Student: What surface of the target does the binder cover?

Tutor: A patch of loops and an exposed strand edge on the N-terminal domain of the thiol:disulfide interchange protein DsbD from Guyparkeria sp. SB14A. Every structure and binding effect here is a computed estimate, not a measurement.

Student: The target sequence is: MAEAAETTGGPGETRDHVAVEARAVEGGAAIIVRLAIDEGFHINANPASEDFLVPTRVTALDGEIGPIDYPEGRPFRAEFARSAIDVYEGVIELRVPVTGGMPTRLLLDLQACDDEVCLAPDEVEVAVDQGGE

The starting binder, a 72-residue minibinder and our first reference, is: QSEFSFEEMRGEIEEFFDELALKKGYDYEVEQDEDGDVLVRVWREDGDPDNYILLMFTPEQLIKYMYYFEYR

Co-folded model of the target and the binder:
């Protein structure tokens, strides 16, 4: 079906524009979370640029993880905004230290924006791939 | 489903933004588009009326947004 794409309600939901994978690495000492963000979209960095924006954040639903050194975002200026917000785009990886039991699932808070609007945040649950890595 | 009116959604946003010390009519504006989605325009602190961030929520998405700030 090839009706005019995005004919109502704007560009969809944040989760529609970010692919998330997680895999154990370093013999179980860390998890790599890979985020692949669709062209034309960005997610807020951590920290986010404004108190009303939701930053990219990873929490463990089980197990124990340590502090994450989030990569530095890059400035993005929407078509109508004169000042930048810090974002991630393209493919990024986060290293999540494991400080106790290895998590089986992680929860990501994400908020995507395109050139015109920021979408509602989503919580994206991802399984940690431990097999065969 | 139309269990939330625009007035109810706006009221919840205004309560949230009041906790962030954002002033209605000066720091942000809330509107509803043709599809029933809620649009929140938040101006940056430089006073430029063309310099804003635009947020878009369906009623369900507004609930998710509020949960981020109240329960996390």
């Amino acid at each position: 079906m090839a009706e005019a794409a995005e004919t109502t309600g704007g560009p969809g939901e944040t989760r529609d524009h970010v692919a998330v994978e997680a895999r154990a690495v370093e013999g179980g000492a860390a998890i790599i979370v890979r985020l692949a963000i669709d062209e034309g979209f960005h997610i807020n960095a951590n920290p986010a640029s404004e108190d009303f924006l939701v930053p990219t954040r990873v929490t463990a639903l089980d197990g124990e993880i340590g502090p994450i050194d989030y990569p530095e975002g890059r400035p993005f200026r929407a078509e109508f905004a004169r000042s930048a917000i810090d974002v991630y785009e393209g493919v990024i990886e986060l290293r999540v230290p494991v400080t106790g039991g290895m998590p089986t699932r992680l929860l990501l808070d994400l908020q995507a924006c395109d050139d015109e609007v920021c979408l509602a945040p989503d919580e994206v649950e991802v399984a940690v791939d431990q097999g065969g890595e | 489903q139309s269990e939330f009116s625009f007035e109810e959604m706006r009221g919840e946003i205004e309560e949230f933004f009041d906790e962030l010390a954002l002033k209605k009519g000066y720091d942000y504006e809330v509107e509803q588009d043709e599809d029933g989605d809620v649009l929140v325009r938040v101006w940056r602190e430089d006073g430029d009326p063309d310099n804003y961030i635009l947020l878009m929520f369906t009623p369900e998405q507004l609930i998710k947004y509020m949960y981020y700030f109240e329960y996390r």

Tell me whether L22F, L54M and Y68F leave it binding better or worse.

Tutor: Neither; predicted binding is about equal, so the reference stays. Phe22 in helix 1 leans more firmly on target Phe52, and Met54 keeps strand 3 paired with target Cys118. In helix 2, Phe68 lacks the hydroxyl that bonds to target Arg57 but reaches target Pro121, so gains and losses may cancel.

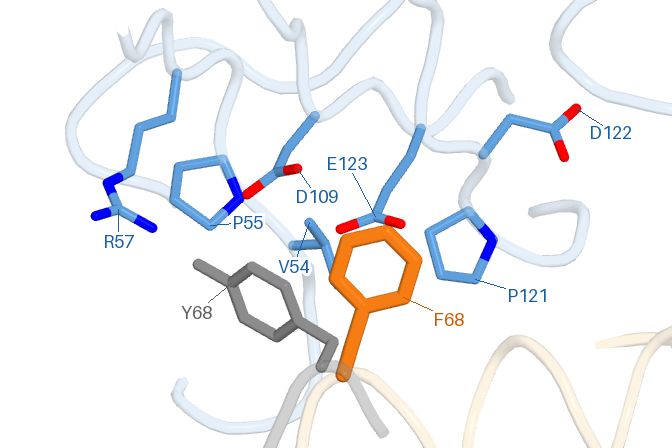
Y68F near target Val54, Arg57 and Pro121, with the old side chain gray, the new one orange and target residues blue. Only one of the repeated predictions is pictured each time, with dashes for its possible hydrogen bonds; the text follows the consensus of the predictions, so the two can differ.

Student: Would ordering Q1N, R44Q and M56Q give me a better binder?

Tutor: Yes, a better one by prediction, and it becomes the reference. Gln56 in strand 3 keeps its backbone bond to target Cys118 and adds contact with target Pro11, while binder Leu55 picks up target Phe52. Gln44 in strand 2 gives up the salt bridge to target Glu50, and Asn1 makes no lasting contact. No single mutation can take the credit.

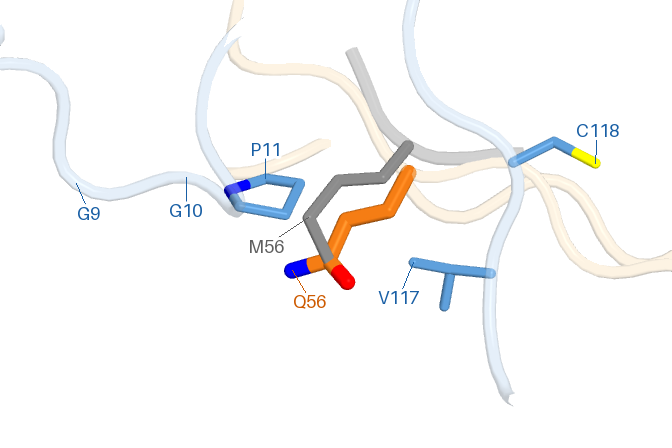
M56Q beside target Pro11, Val117 and Cys118.

Student: Characterise the binding outcome of L54M, L55I and F57I.

Tutor: Severely impaired, as modelled. Within strand 3, Met54 keeps its pairing, but Ile55 loses target Cys118, and Ile57 lets go of target Leu119 and Ala120. Since L54M also appears in a neutral mutant, the two isoleucines, branched close to the backbone, are likelier causes.

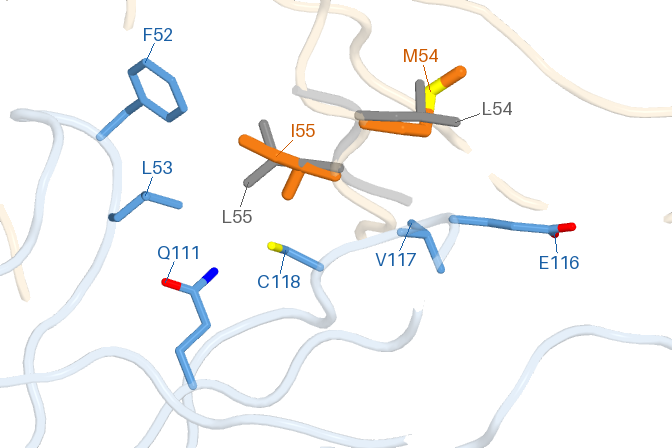
L54M and L55I with target Phe52, Val117 and Cys118.

Student: Is binding lost with A21L, Q44R and E70L?

Tutor: No, it's predicted to strengthen, giving a new reference. Leu21 in helix 1 reaches target Phe52, which alanine does not, plausibly burying more of that ring. Arg44 restores the salt bridge to target Glu50, and binder Tyr26 gains hydrogen bonds to target Glu50 and Asp51. Leu70 stays clear of the target.

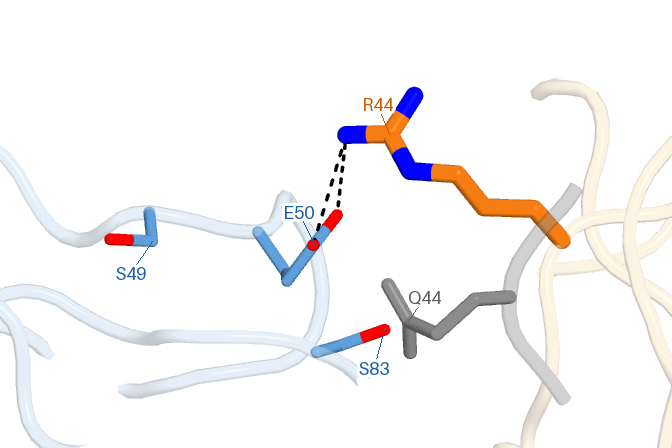
Q44R near target Glu50 and Ser83.

Student: What would you expect from R44P, I53L and L55Y?

Tutor: Expect much weaker binding. Pro44 trades the salt bridge for contact with target Phe80 and Arg82. Leu53 adds target Phe80 and Cys118, and Tyr55 hydrogen-bonds to target Gln111. Those additions don't explain the decline, though proline, lacking a backbone NH, may disturb strand 2.

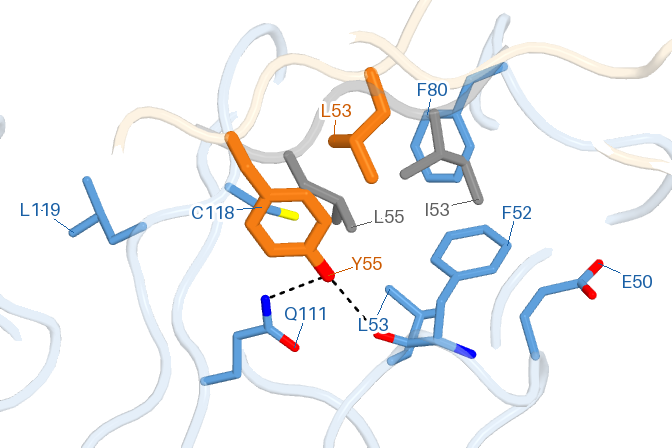
L55Y and I53L among target Phe52, Phe80, Gln111 and Cys118.

Student: Does binding get worse or better with L20E, Y26F and I53Y?

Tutor: Far worse, the predictions say. Glu20 abandons target Phe52, a poor partner for a carboxylate. Phe26 in strand 1 has no hydroxyl, and the hydrogen bonds to target Glu50 and Asp51 disappear. Tyr53 leaves target Phe52 for Phe80 and Ile85, so the cover over Phe52 thins.

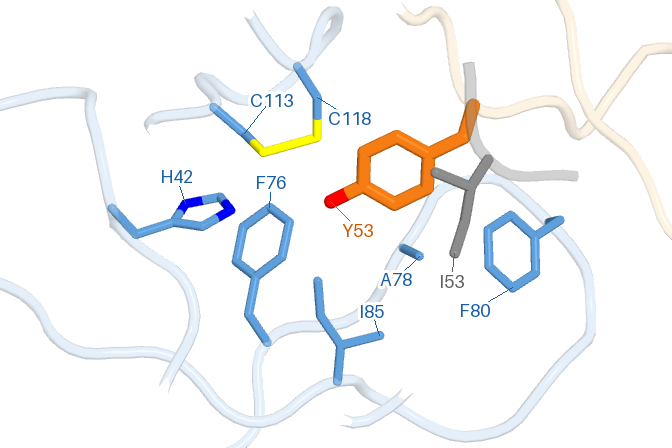
I53Y beside target Phe80 and Ile85.

Student: Tell me how K64R, F69Y and R72S compare with the reference.

Tutor: Worse, as computed. In helix 2, Arg64 gains a salt bridge to target Glu13, but Tyr69 slips off target Phe52 and only grazes target Val54. Position 72 has no lasting contact either way. The lost nonpolar contact may outweigh the new charge pair here, though the mutations aren't separated.

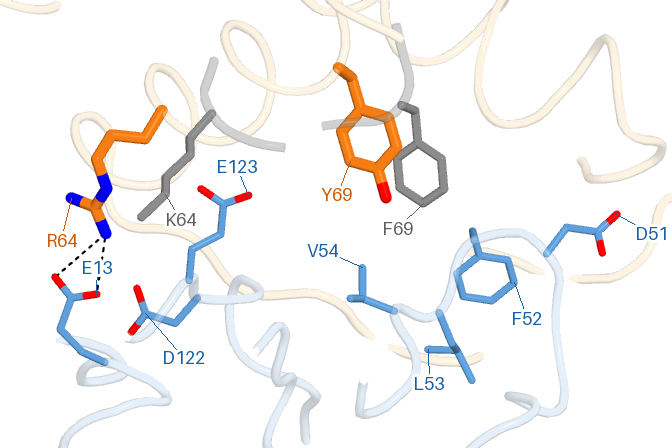
F69Y and K64R with target Glu13, Phe52 and Val54.

Student: Would ordering Q61R and F69H give me a better binder?

Tutor: Yes, a far better one in the model, and it's now the reference. Arg61 in helix 2 still lies against target Ala120 and adds salt bridges to target Glu13 and Asp122, which plausibly outweigh the nearby positive charge of target Arg15. His69 only brushes the surface that phenylalanine covers, so a ring pressed there seems dispensable.

The binder also settles differently. Its Lys24 pairs with target Asp51, its Tyr26 reaches target Ala81, and its Arg44 leaves target Glu50 and lies along target Phe80 to Arg82. The gain may belong to this whole rearrangement.

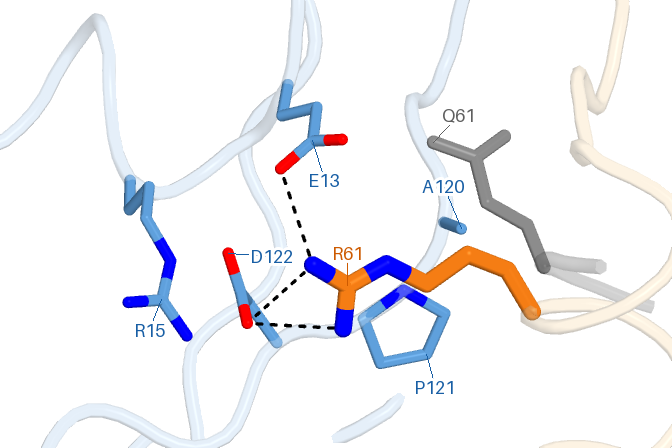
Q61R with target Glu13, Arg15, Ala120 and Asp122.

Student: Characterise the outcome of L20R and K24R.

Tutor: Greatly impaired predicted binding. In helix 1, Arg20 forms a salt bridge with target Asp51 but stops covering target Phe52. Arg24 loses lysine's bridge to that aspartate and the hydrogen bond to target Arg82's backbone. The charge pair merely moves, apparently at the cost of nonpolar contact.

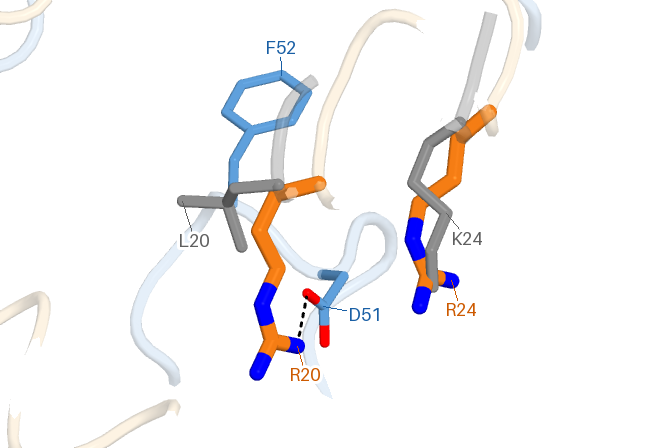
K24R and L20R beside target Asp51 and Phe52.

Student: Is binding lost with N51V and L54Y?

Tutor: Yes, predicted binding declines sharply. In the loop before strand 3, valine cannot replace asparagine's hydrogen bond to target Glu79. Tyr54 touches target Phe80 and keeps its backbone bond to target Cys118, but loses the one to target Glu116. The strand pairing seems to fray at this end.

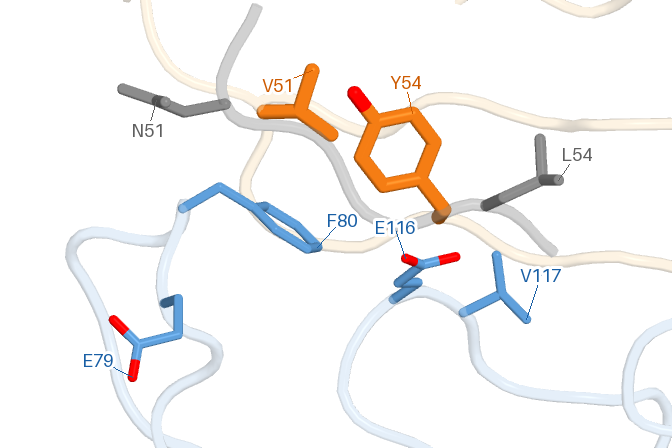
L54Y and N51V near target Glu79, Phe80, Glu116 and Val117.

Student: What would you expect from L20R and R44T?

Tutor: Expect far weaker binding. Arg20 again leaves target Phe52 and hardly meets Asp51. Short Thr44 loses the backbone bond to target Phe80 and the contacts along Ala81 and Arg82. The binder moves, and its Leu21 comes off target Phe52 too.

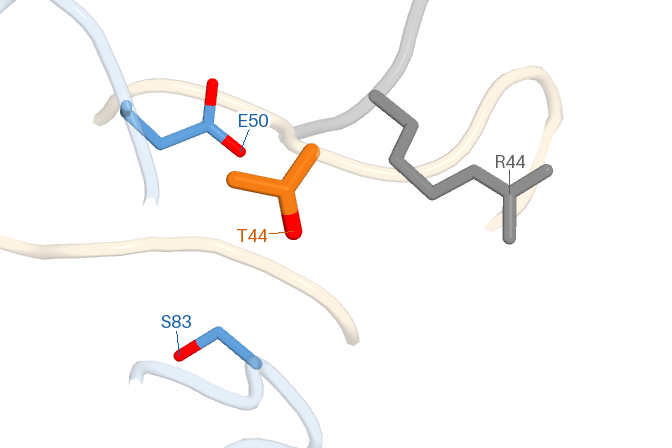
R44T near target Glu50 and Ser83, with the old binder laid onto the new pose.

Student: Does binding get worse or better with R44F, L54N and Y65D?

Tutor: Much worse, going by the prediction. Phe44 finds target Ile85 but loses the backbone bond to target Phe80, and Asn54 loses the one to target Glu116. In helix 2, Tyr65 spans target Val54 and Pro121 and hydrogen-bonds to target Phe52's backbone. A small, charged aspartate does neither, and the binder repositions.

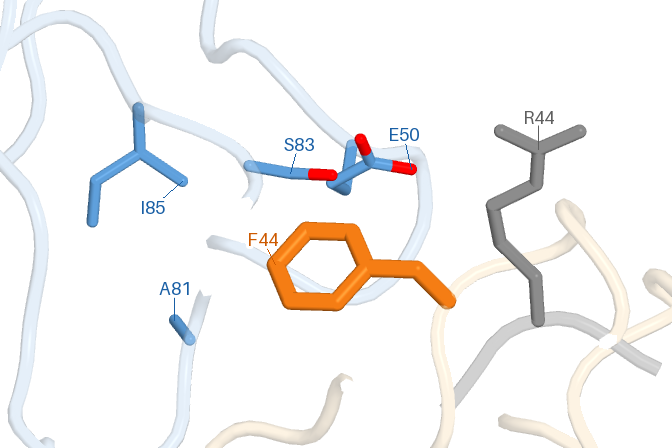
R44F with target Glu50, Ala81, Ser83 and Ile85, the old binder laid onto the new pose.

Student: Tell me whether L21F and F57W leave binding better or worse.

Tutor: Far worse, by prediction. The mutant has no reliable placement on the target, so its contacts can't be read. In the reference, Leu21 rests on target Phe52 and Phe57 on target Ala120. Both replacements are bulkier, so crowding is possible, but that's a guess.

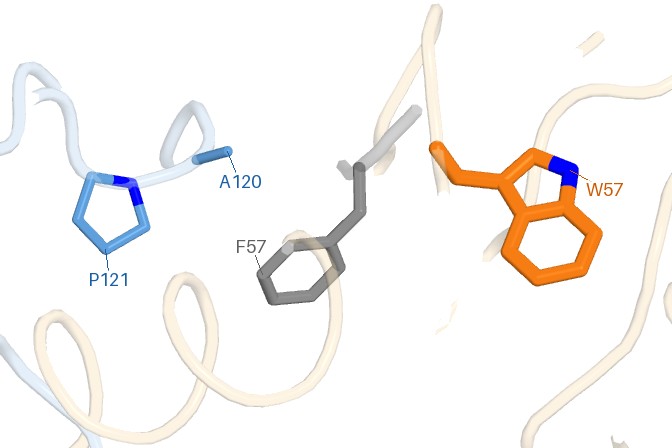
F57W near target Ala120 and Pro121, with the mutant laid onto the reference's pose.

Student: Would ordering D35L, L55V and Q56V give me a better binder?

Tutor: No, a much worse one, as modelled. Val55 exchanges target Phe52 for Cys118, while Val56 keeps the backbone bonds to target Cys118 and Ala120. Loop position 35 stays off the interface. Uncovering target Phe52 may matter, but such modest changes don't fully explain the drop.

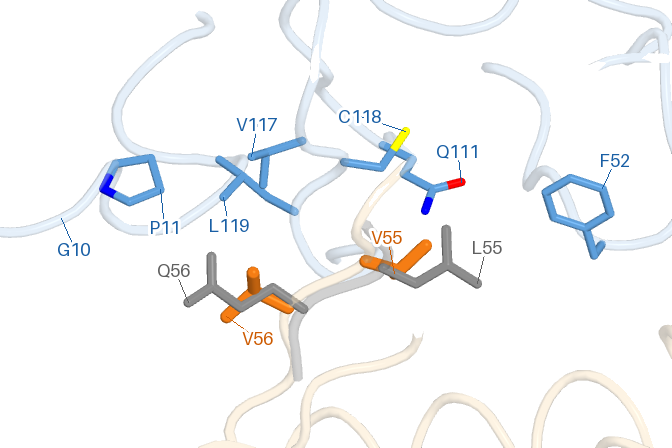
Q56V and L55V with target Phe52, Val117 and Cys118.

Student: Characterise the outcome of Y52V, L54H and K64V.

Tutor: Heavily impaired computed binding. Val52, in a binder loop, loses tyrosine's faint touch on target Phe80, and position 64 has no lasting contact before or after. His54 stays against target Val117 but drops the backbone bond to target Glu116, as tyrosine and asparagine do. The binder slides, breaking its Lys24 bridge to target Asp51.

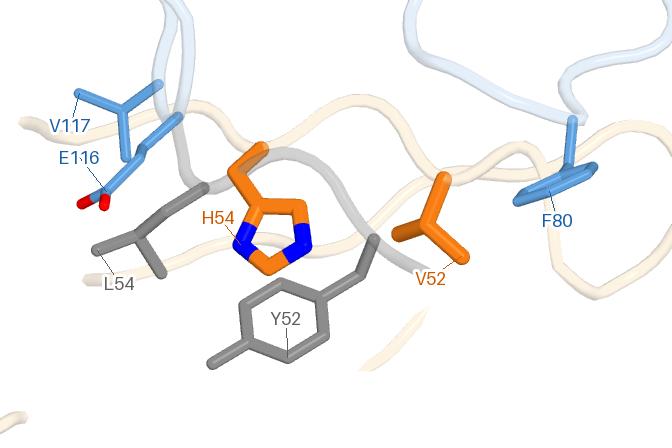
L54H and Y52V near target Phe80, Glu116 and Val117.

Student: Is binding lost with L21M, I53E and Q56E?

Tutor: Yes, it's predicted to fall steeply. Met21 still meets target Phe52, but Glu53 leaves isoleucine's seat against target Phe80 and Glu116 to Cys118, and Glu56 loses the backbone bond to target Ala120. The binder shifts, perhaps because added negative charge suits this acidic surface poorly.

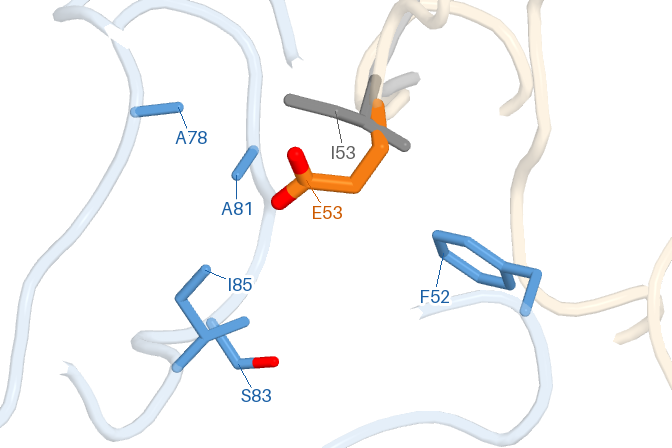
I53E near target Phe52, Ala81 and Ile85, with the old binder laid onto the new pose.

Student: What would you expect from L20F, Y26V and I53F?

Tutor: Expect much weaker binding. Phe20 keeps leucine's partners, but Val26 loses everything tyrosine provides, including hydrogen bonds to target Glu50 and the backbone of target Arg82. As the binder moves, Phe53 sits against target Phe52 and Ile85, away from the strand edge. Either loss could be costly.

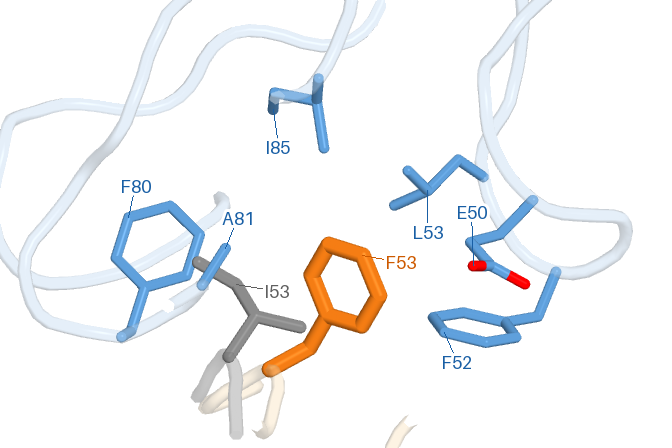
I53F with target Glu50, Phe52, Leu53 and Ile85, the old binder laid onto the new pose.

Student: Does binding get worse or better with Q56Y and R61N?

Tutor: Far worse, according to the model. Tyr56 rests on target Pro11 and Val117 but loses the backbone bond to target Ala120. Short, neutral Asn61 still touches that alanine, without the salt bridges to target Glu13 and Asp122. The binder shifts again, which fits Arg61 being an anchor, though it isn't changed alone.

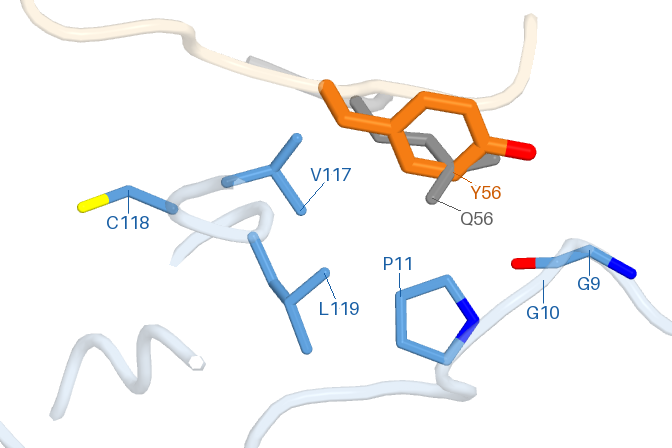
Q56Y near target Pro11, Val117 and Cys118.

Student: Which design is best overall?

Tutor: The reference carrying Q1N, A21L, M56Q, Q61R, F69H and E70L, with Arg44 restored. It has a confidently modelled interface and is predicted to bind far better than the start.

Its sequence is: NSEFSFEEMRGEIEEFFDELLLKKGYDYEVEQDEDGDVLVRVWREDGDPDNYILLQFTPERLIKYMYYHLYR

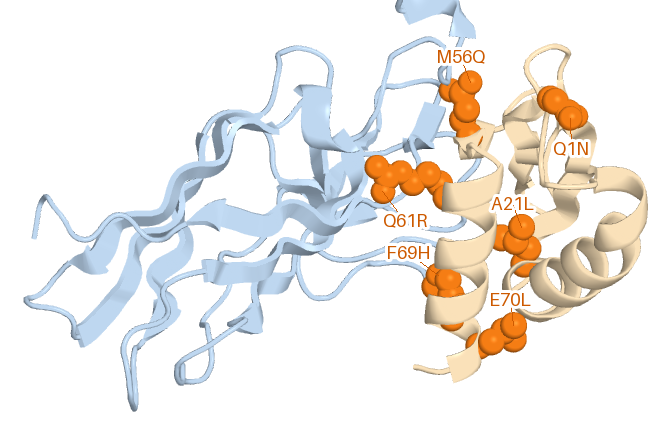
The whole final complex, with the target pale blue, the binder pale orange and side chains that differ from the start as orange spheres.

Student: So what does this target want from a binder?

Tutor: The predictions favor a strand paired with the target's edge at Glu116, Cys118 and Ala120, through the backbone of binder Leu54 and Gln56, with aliphatic Ile53 and aromatic Phe57 alongside. They favor nonpolar cover for target Phe52 from binder Leu20, Leu21, Val42 and Leu55. Binder Tyr26 and Tyr65 each offer a ring for contact and a hydroxyl for hydrogen bonding.

Around that core, they favor long, positive side chains facing acids: binder Arg61 toward target Glu13 and Asp122, and binder Lys24 toward target Asp51. Binder Asn51 supplies a hydrogen bond to target Glu79, and binder Arg44 lies along target Phe80 to Arg82.

They disfavor charge at binder positions 20 and 53, large rings at 53 and 54, isoleucine, valine or tyrosine at 55, and giving up Tyr26, Tyr65 or Arg61. Because the mutations come in groups, each single-position preference remains an inference.